Substitutions in a minibinder against carboxymuconolactone decarboxylase

The target is a bacterial carboxymuconolactone decarboxylase, or possibly one domain of it. The binding site is largely helical, with both nonpolar and charged side chains.

Target sequence: MRAYEALGEATQQAGPLDAKTRALAKLGIAVGAWREGAVHSHTRRALDAGCSPDEIRHVVLLATTTLGFPSMMAALTWVEDVLQKK

Starting binder, 92 residues: SLFASLREKAEEDLREDYPLTGGDPERYIASLATAVALVARRYGDDEEVRSAVRDFVEAVSEYLDSKSEESLDRVLERAAEVFREFYRLLSQ

Backbone model:
């Protein structure tokens, strides 16, 4: 299986994941990359896809055992930079 | 709320995490300091956050002087204090 690729621009629409699930997966990737700007951007995209603040926070919390607690906390501050500005 | 539960368990969660990193204490402290600095940058106008951050910095200084298990224990405790205050502000 692939969610992918003669070539690329249809890949978002090609797989079985719905829009919220894709947005949360991409947020998880940004958290794993540990890049503040990417986490800000993907938090906004997750909100636009209809994810709740608590769904977004849960993605970050899941990173605890992958990145470690301090790195997860850093990512949580970045997510909250976006969520708290409402 | 989510943050009320996380706040109650913050020290436990942090202390369970530390051994799993396989870590050099100084590397773990550096990662804690990064997280604490981000909290301070965004939330440091809050008096309780400011006080907890100051206590954390003091604990790190003491650890660097002694390198004892007791001083490391205090670093972890003080980091948990910062994170409890962060969770408090998020729960408002």
């Amino acid at each position: 299986m692939r969610a992918y690729e003669a070539l690329g621009e249809a890949t978002q629409q090609a797989g079985p994941l719905d829009a919220k699930t894709r947005a949360l997966a991409k947020l998880g990737i940004a958290v794993g990359a540990w890049r503040e700007g990417a986490v800000h951007s993907h938090t906004r995209r997750a909100l636009d896809a209809g994810c709740s603040p608590d769904e977004i926070r849960h993605v970050v919390l899941l990173a605890t055992t992958t990145l470690g607690f301090p790195s997860m906390m850093a990512a949580l501050t970045w997510v909250e930079d976006v969520l708290q500005k409402k | 709320s989510l943050f009320a539960s996380l706040r109650e368990k913050a020290e436990e969660d942090l202390r369970e995490d530390y051994p799993l990193t396989g870590g050099d204490p100084e590397r773990y402290i550096a990662s804690l300091a990064t997280a604490v600095a981000l909290v301070a940058r965004r939330y440091g106008d809050d008096e309780e956050v400011r006080s907890a951050v100051r206590d954390f910095v003091e604990a790190v200084s003491e650890y660097l002087d002694s390198k004892s298990e007791e001083s490391l224990d205090r670093v972890l405790e003080r980091a948990a204090e910062v994170f409890r205050e962060f969770y408090r502000l998020l729960s408002q």

All structures and outcomes here come from computation, and none from experiment. Each variant is built on and compared with the template, the best design so far.

1. The variant with p.Phe3Tyr in helix 1 and p.Ala35Leu in helix 2 is predicted to bind far worse than the starting template. Binder Phe3 originally rests on target Arg57, and binder Ala35 on target Pro70. The variant cannot be placed reliably. Leucine may crowd the proline, but the two substitutions cannot be judged separately.

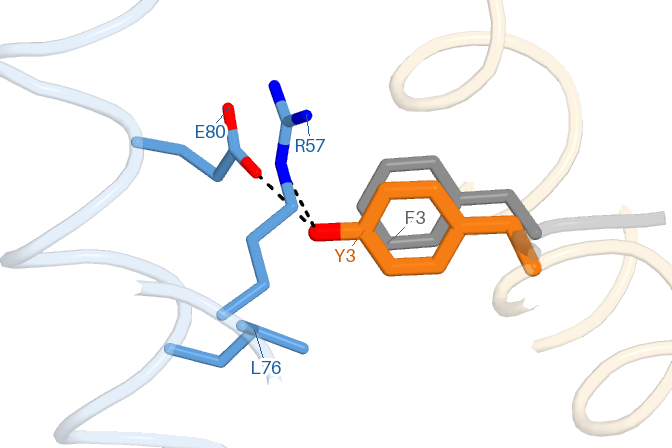
p.Phe3Tyr, with the old side chain gray, the new one orange, and target Arg57, Leu76 and Glu80 blue. Here and below, any dashes link polar atoms that lie close in one sampled model; the discussion ignores those that don't recur across predictions.

2. For p.Phe3Trp with p.Leu90Asn, the computed result is far worse. Tryptophan keeps target Arg57 and adds Glu80, while asparagine, in helix 4, keeps target Glu80 and makes a backbone hydrogen bond with Gln84. However, binder Leu6 and Ala35 lose target Leu61 and Pro70, respectively, suggesting that the new contacts come at the expense of nonpolar packing.

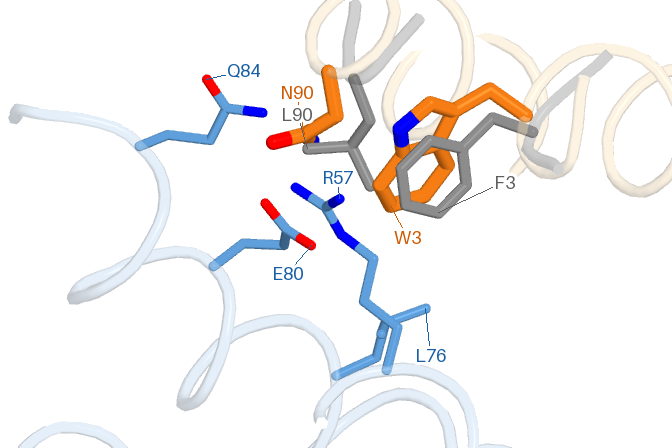
p.Leu90Asn and p.Phe3Trp with target Arg57, Leu76, Glu80 and Gln84.

3. When you put p.Leu90Ile into the binder, predicted affinity rises, and this becomes the template. The side chain stays against target Glu80 but trades Gln84 for Leu76. Isoleucine branches closer to the backbone, which may help it meet this nonpolar partner.

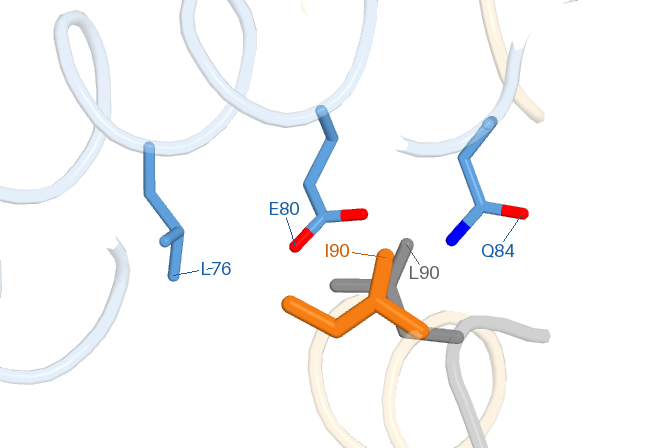
p.Leu90Ile with target Leu76, Glu80 and Gln84.

4. For p.Leu2Ile in helix 1, modelled binding is about level with the template, which stays. Binder Leu2 has no persistent contact in this template, and isoleucine only grazes target Leu61, apparently too little to matter.

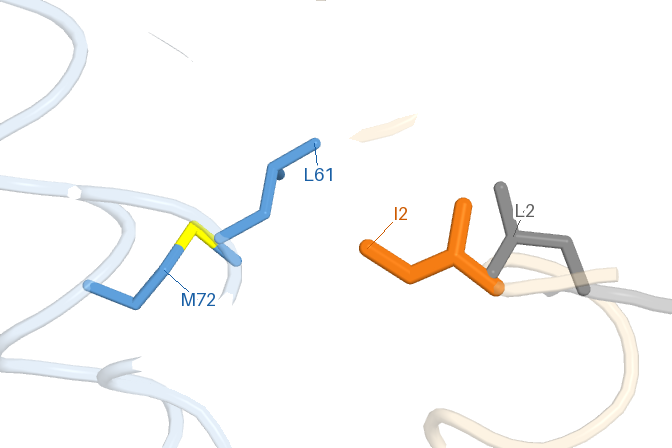
p.Leu2Ile with target Leu61 and Met72.

5. The binder with p.Leu14Ile and p.Thr21Gln is predicted to outbind the template, and both are kept. Neither helix 1 position has a steady contact in the preceding template. Now isoleucine meets target Phe69 and the longer glutamine reaches target Gly68. Fuller coverage of this loop plausibly helps, though either substitution could be responsible.

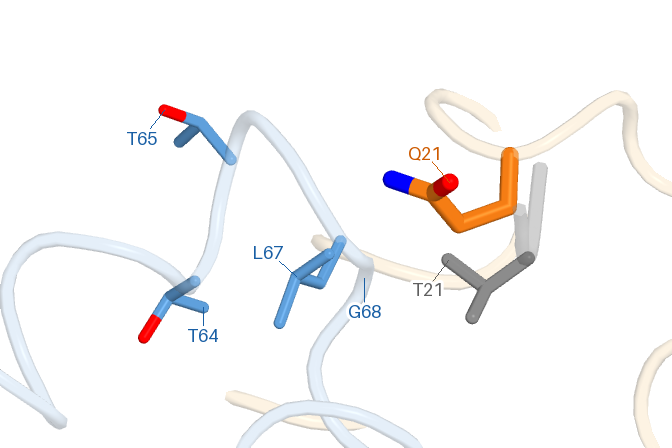
p.Thr21Gln, with the old binder overlaid on the new pose, beside target Thr64, Thr65, Leu67 and Gly68.

6. Set against the template, the p.Ser5Gly variant has superior predicted binding and replaces it. Neither residue at this helix 1 position steadily touches the target, so the contacts leave the gain unexplained.

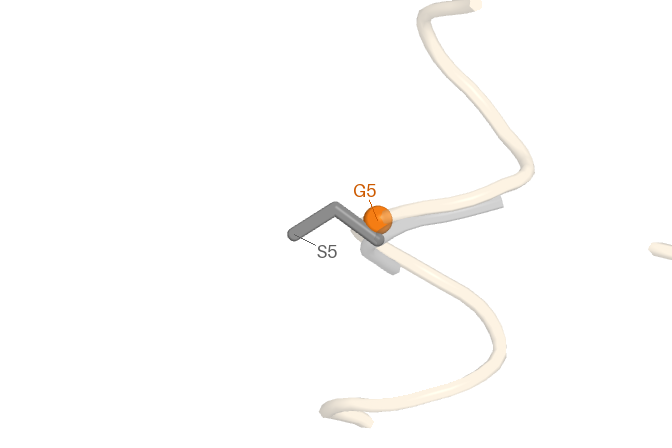
p.Ser5Gly, with no target residue near enough to draw.

7. The computed comparison for p.Val39Ala in helix 2 comes out worse. Both side chains only brush target Thr77, but nearby binder Arg42 loses its salt bridges to target Glu36 and Asp81 and contacts Gln84 instead. Valine may help position that arginine, and it is retained.

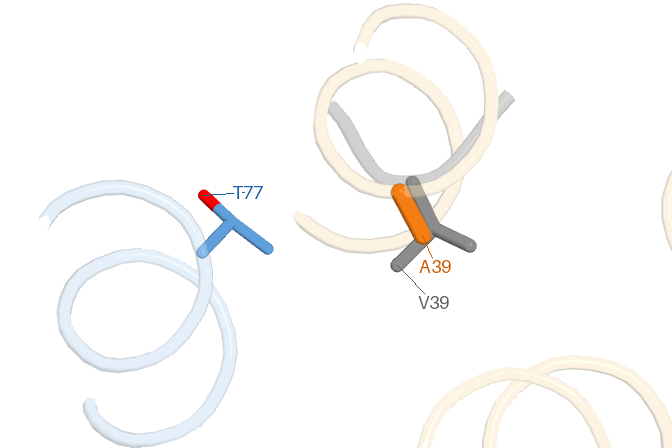
p.Val39Ala with target Thr77.

8. When you introduce p.Leu38Gln and p.Leu76Phe, expected affinity falls, and neither is kept. In helix 2, binder Leu38 lies against target Ala74, Thr77 and Trp78, whereas glutamine keeps only Thr77. Binder position 76, in helix 4, has no steady contact either way. Lost nonpolar packing is a likely cause, although it is not isolated.

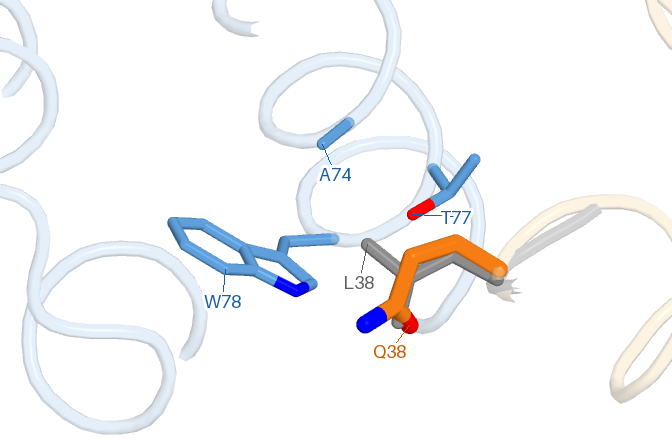
p.Leu38Gln with target Ala74, Thr77 and Trp78.

9. For p.Ser31Glu in helix 2, the result is a loss of predicted binding, so serine stays. Both residues contact target Pro70. The proline ring offers nothing to offset a negative charge, which may make the larger, charged glutamate a poor neighbor.

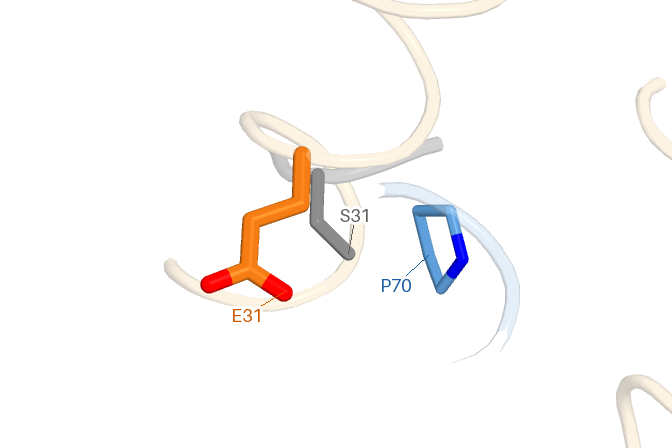
p.Ser31Glu with target Pro70.

10. The binder with p.Asp13Ile and p.Leu38Gln is predicted to underperform the template and is dropped. Binder position 13, in helix 1, still contacts target Phe69. This time glutamine touches target Ala74 and Trp78 and hydrogen-bonds to Thr77 and Trp78. Such bonds may not repay the cost of stripping water from an amide, though the other substitution could also contribute.

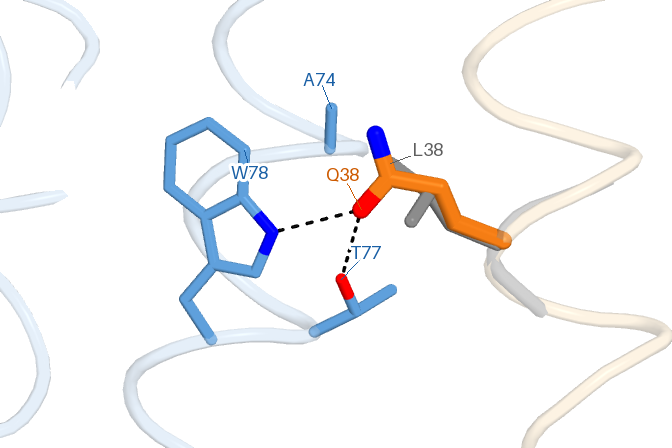
p.Leu38Gln beside target Ala74, Thr77 and Trp78.

11. Against the template, p.Tyr87Ala in helix 4 gives inferior modelled binding and is not kept. Alanine loses the tyrosine's contact with target Met73, probably because a methyl group cannot reach it. Binder Leu6 also shifts from target Leu61 to Phe69 and Met73.

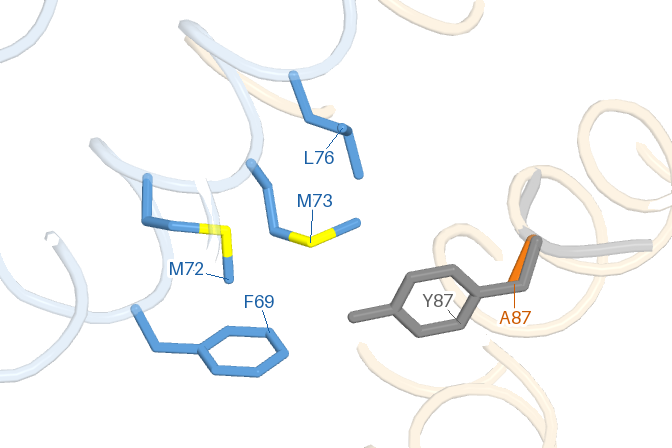
p.Tyr87Ala with target Phe69, Met72, Met73 and Leu76.

12. For p.Ala10Thr with p.Ala35Gly, the prediction is far worse, and the template stands. Threonine, in helix 1, gains only a glancing contact with target Phe69, while glycine gives up most of the packing on target Pro70. Both residues also favor helices less than alanine does, so either could contribute.

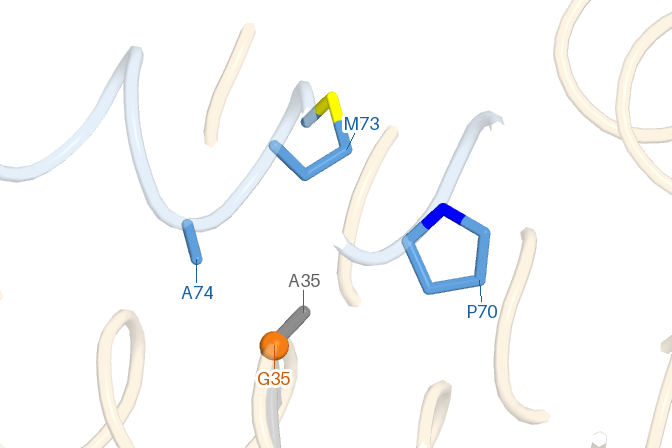
p.Ala35Gly with target Pro70, Met73 and Ala74.

13. When you put p.Arg15Lys into helix 1, computed affinity falls, so arginine stays. Neither residue holds a target contact, and the charge is unchanged. Among shifts elsewhere, binder Leu2 loses target Asp54 and Arg57, and binder Phe86 loses target Met73. The effect seems indirect, with no clear mechanism.

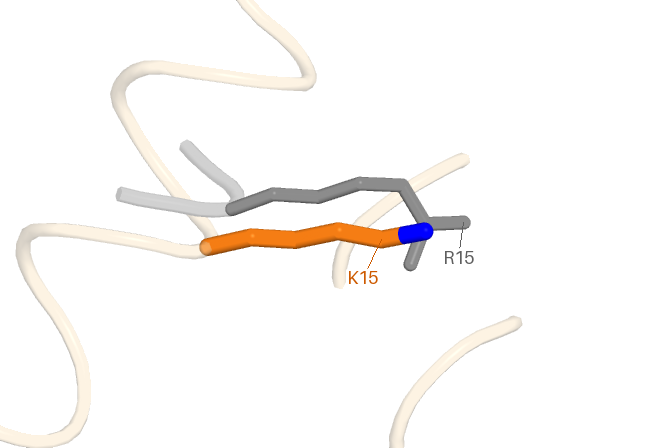
p.Arg15Lys, with no target residue near enough to draw.

14. With p.Leu2Met and p.Tyr87Glu, predicted binding shows a loss, and neither is carried forward. Binder Leu2 contacts target Asp54, Arg57 and Leu61 in this template, and methionine keeps these and adds His58. Glutamate loses target Met73, and neighboring binder Phe86 loses target Met73 and Glu80. A charge probably suits this nonpolar patch poorly, but its effect is not isolated.

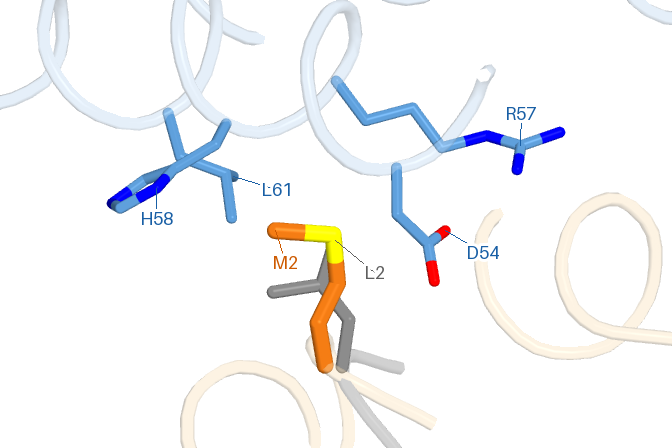
p.Leu2Met with target Asp54, Arg57, His58 and Leu61.

15. The binder with p.Phe83His and p.Leu89Phe, both in helix 4, is predicted to fall far short of the template, which stays. Histidine keeps the contacts with target Phe69 and Met73, while binder position 89 goes from no steady contact to brushing target Gln84. The contacts alone do not explain so large a loss, though a more polar ring may suit those nonpolar partners less.

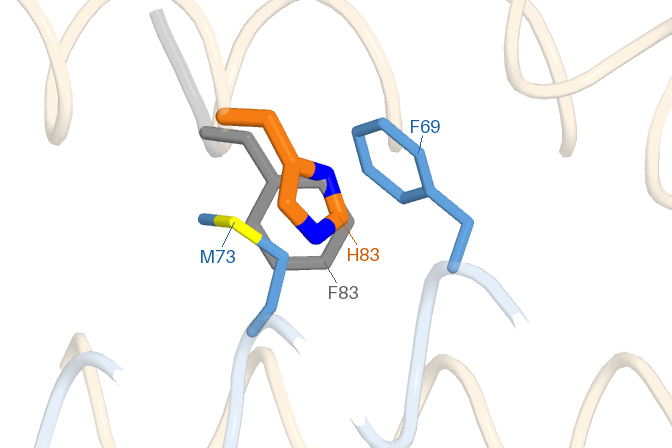
p.Phe83His with target Phe69 and Met73.

16. Set against the template, the reversal p.Ile90Leu is inferior in predicted binding, so isoleucine remains. Both residues touch target Leu76 and Glu80, but the backbone hydrogen bond with target Arg57 disappears, as does the salt bridge from binder Arg42 to target Glu36. As in variant 3, side-chain shape appears to matter.

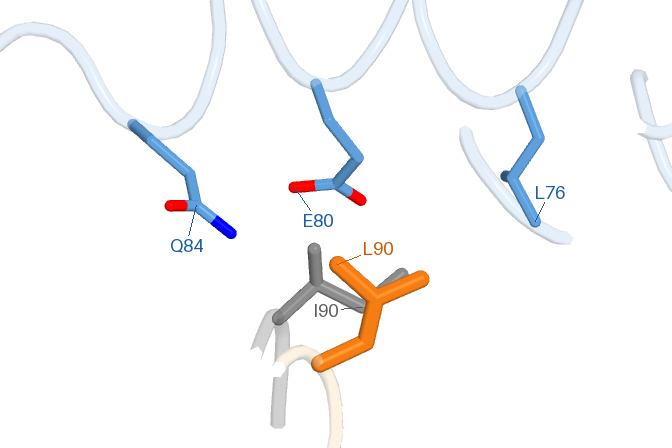
p.Ile90Leu with target Leu76, Glu80 and Gln84.

17. For p.Tyr87Val, computed binding is about equivalent, and the template is unchanged. Valine only skims target Met73, where tyrosine packs, while binder Leu6 moves from target Leu61 to Phe69 and binder Ala35 gains target Ala74. Taken with variants 11 and 14, this suggests that some nonpolar bulk suffices without an aromatic ring.

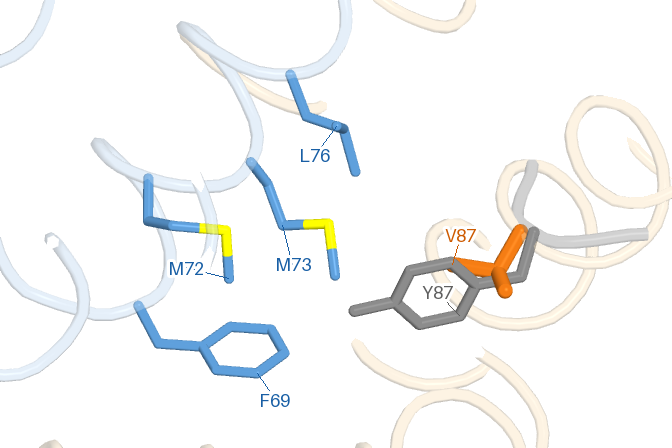
p.Tyr87Val with target Phe69, Met72, Met73 and Leu76.

18. The binder with p.Thr34Ser and p.Arg42Lys, both in helix 2, is expected to underperform the template and is dropped. Serine loses threonine's faint contact with target Trp34, while lysine preserves the salt bridges to target Glu36 and Asp81. The missing methyl group or the loss of arginine's broader hydrogen-bonding group could be responsible.

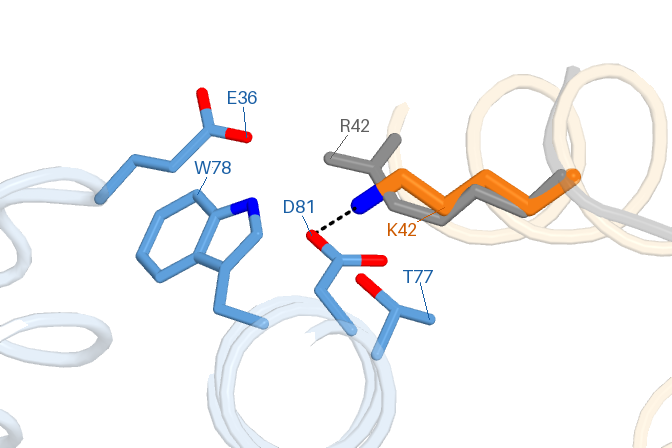
p.Arg42Lys with target Glu36, Thr77, Trp78 and Asp81.

The best design is variant 6, carrying p.Ser5Gly, p.Leu14Ile, p.Thr21Gln and p.Leu90Ile. It is predicted to bind far better than the starting design, with a confidently modelled interface.

Final sequence: SLFAGLREKAEEDIREDYPLQGGDPERYIASLATAVALVARRYGDDEEVRSAVRDFVEAVSEYLDSKSEESLDRVLERAAEVFREFYRLISQ

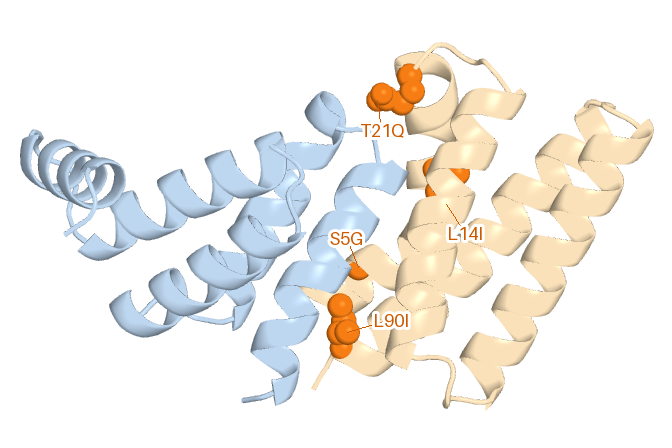
The final complex, with the target pale blue, the binder pale orange, and side chains that differ from the start as orange spheres.

The predictions favor a binder that covers the target's nonpolar center closely. Binder Ala35 and Ser31 offer small side chains to target Pro70, binder Leu38 covers target Ala74, Thr77 and Trp78, and binder Phe83 and Phe86 meet target Met73. Binder position 87 accepts tyrosine or valine, and position 90 prefers isoleucine to leucine.

Around this center, they favor binder Ile14 and Gln21 together on the target's Gly68 and Phe69 loop, and binder Arg42, perhaps supported by Val39, beside target Glu36 and Asp81. They disfavor glutamate at binder position 31, alanine at 39 or 87, and lysine at 15. Less certainly, because the substitutions come in pairs, they argue against enlarging binder Phe3, resizing Ala35, or placing more polar side chains at 38, 83, 87 or 90.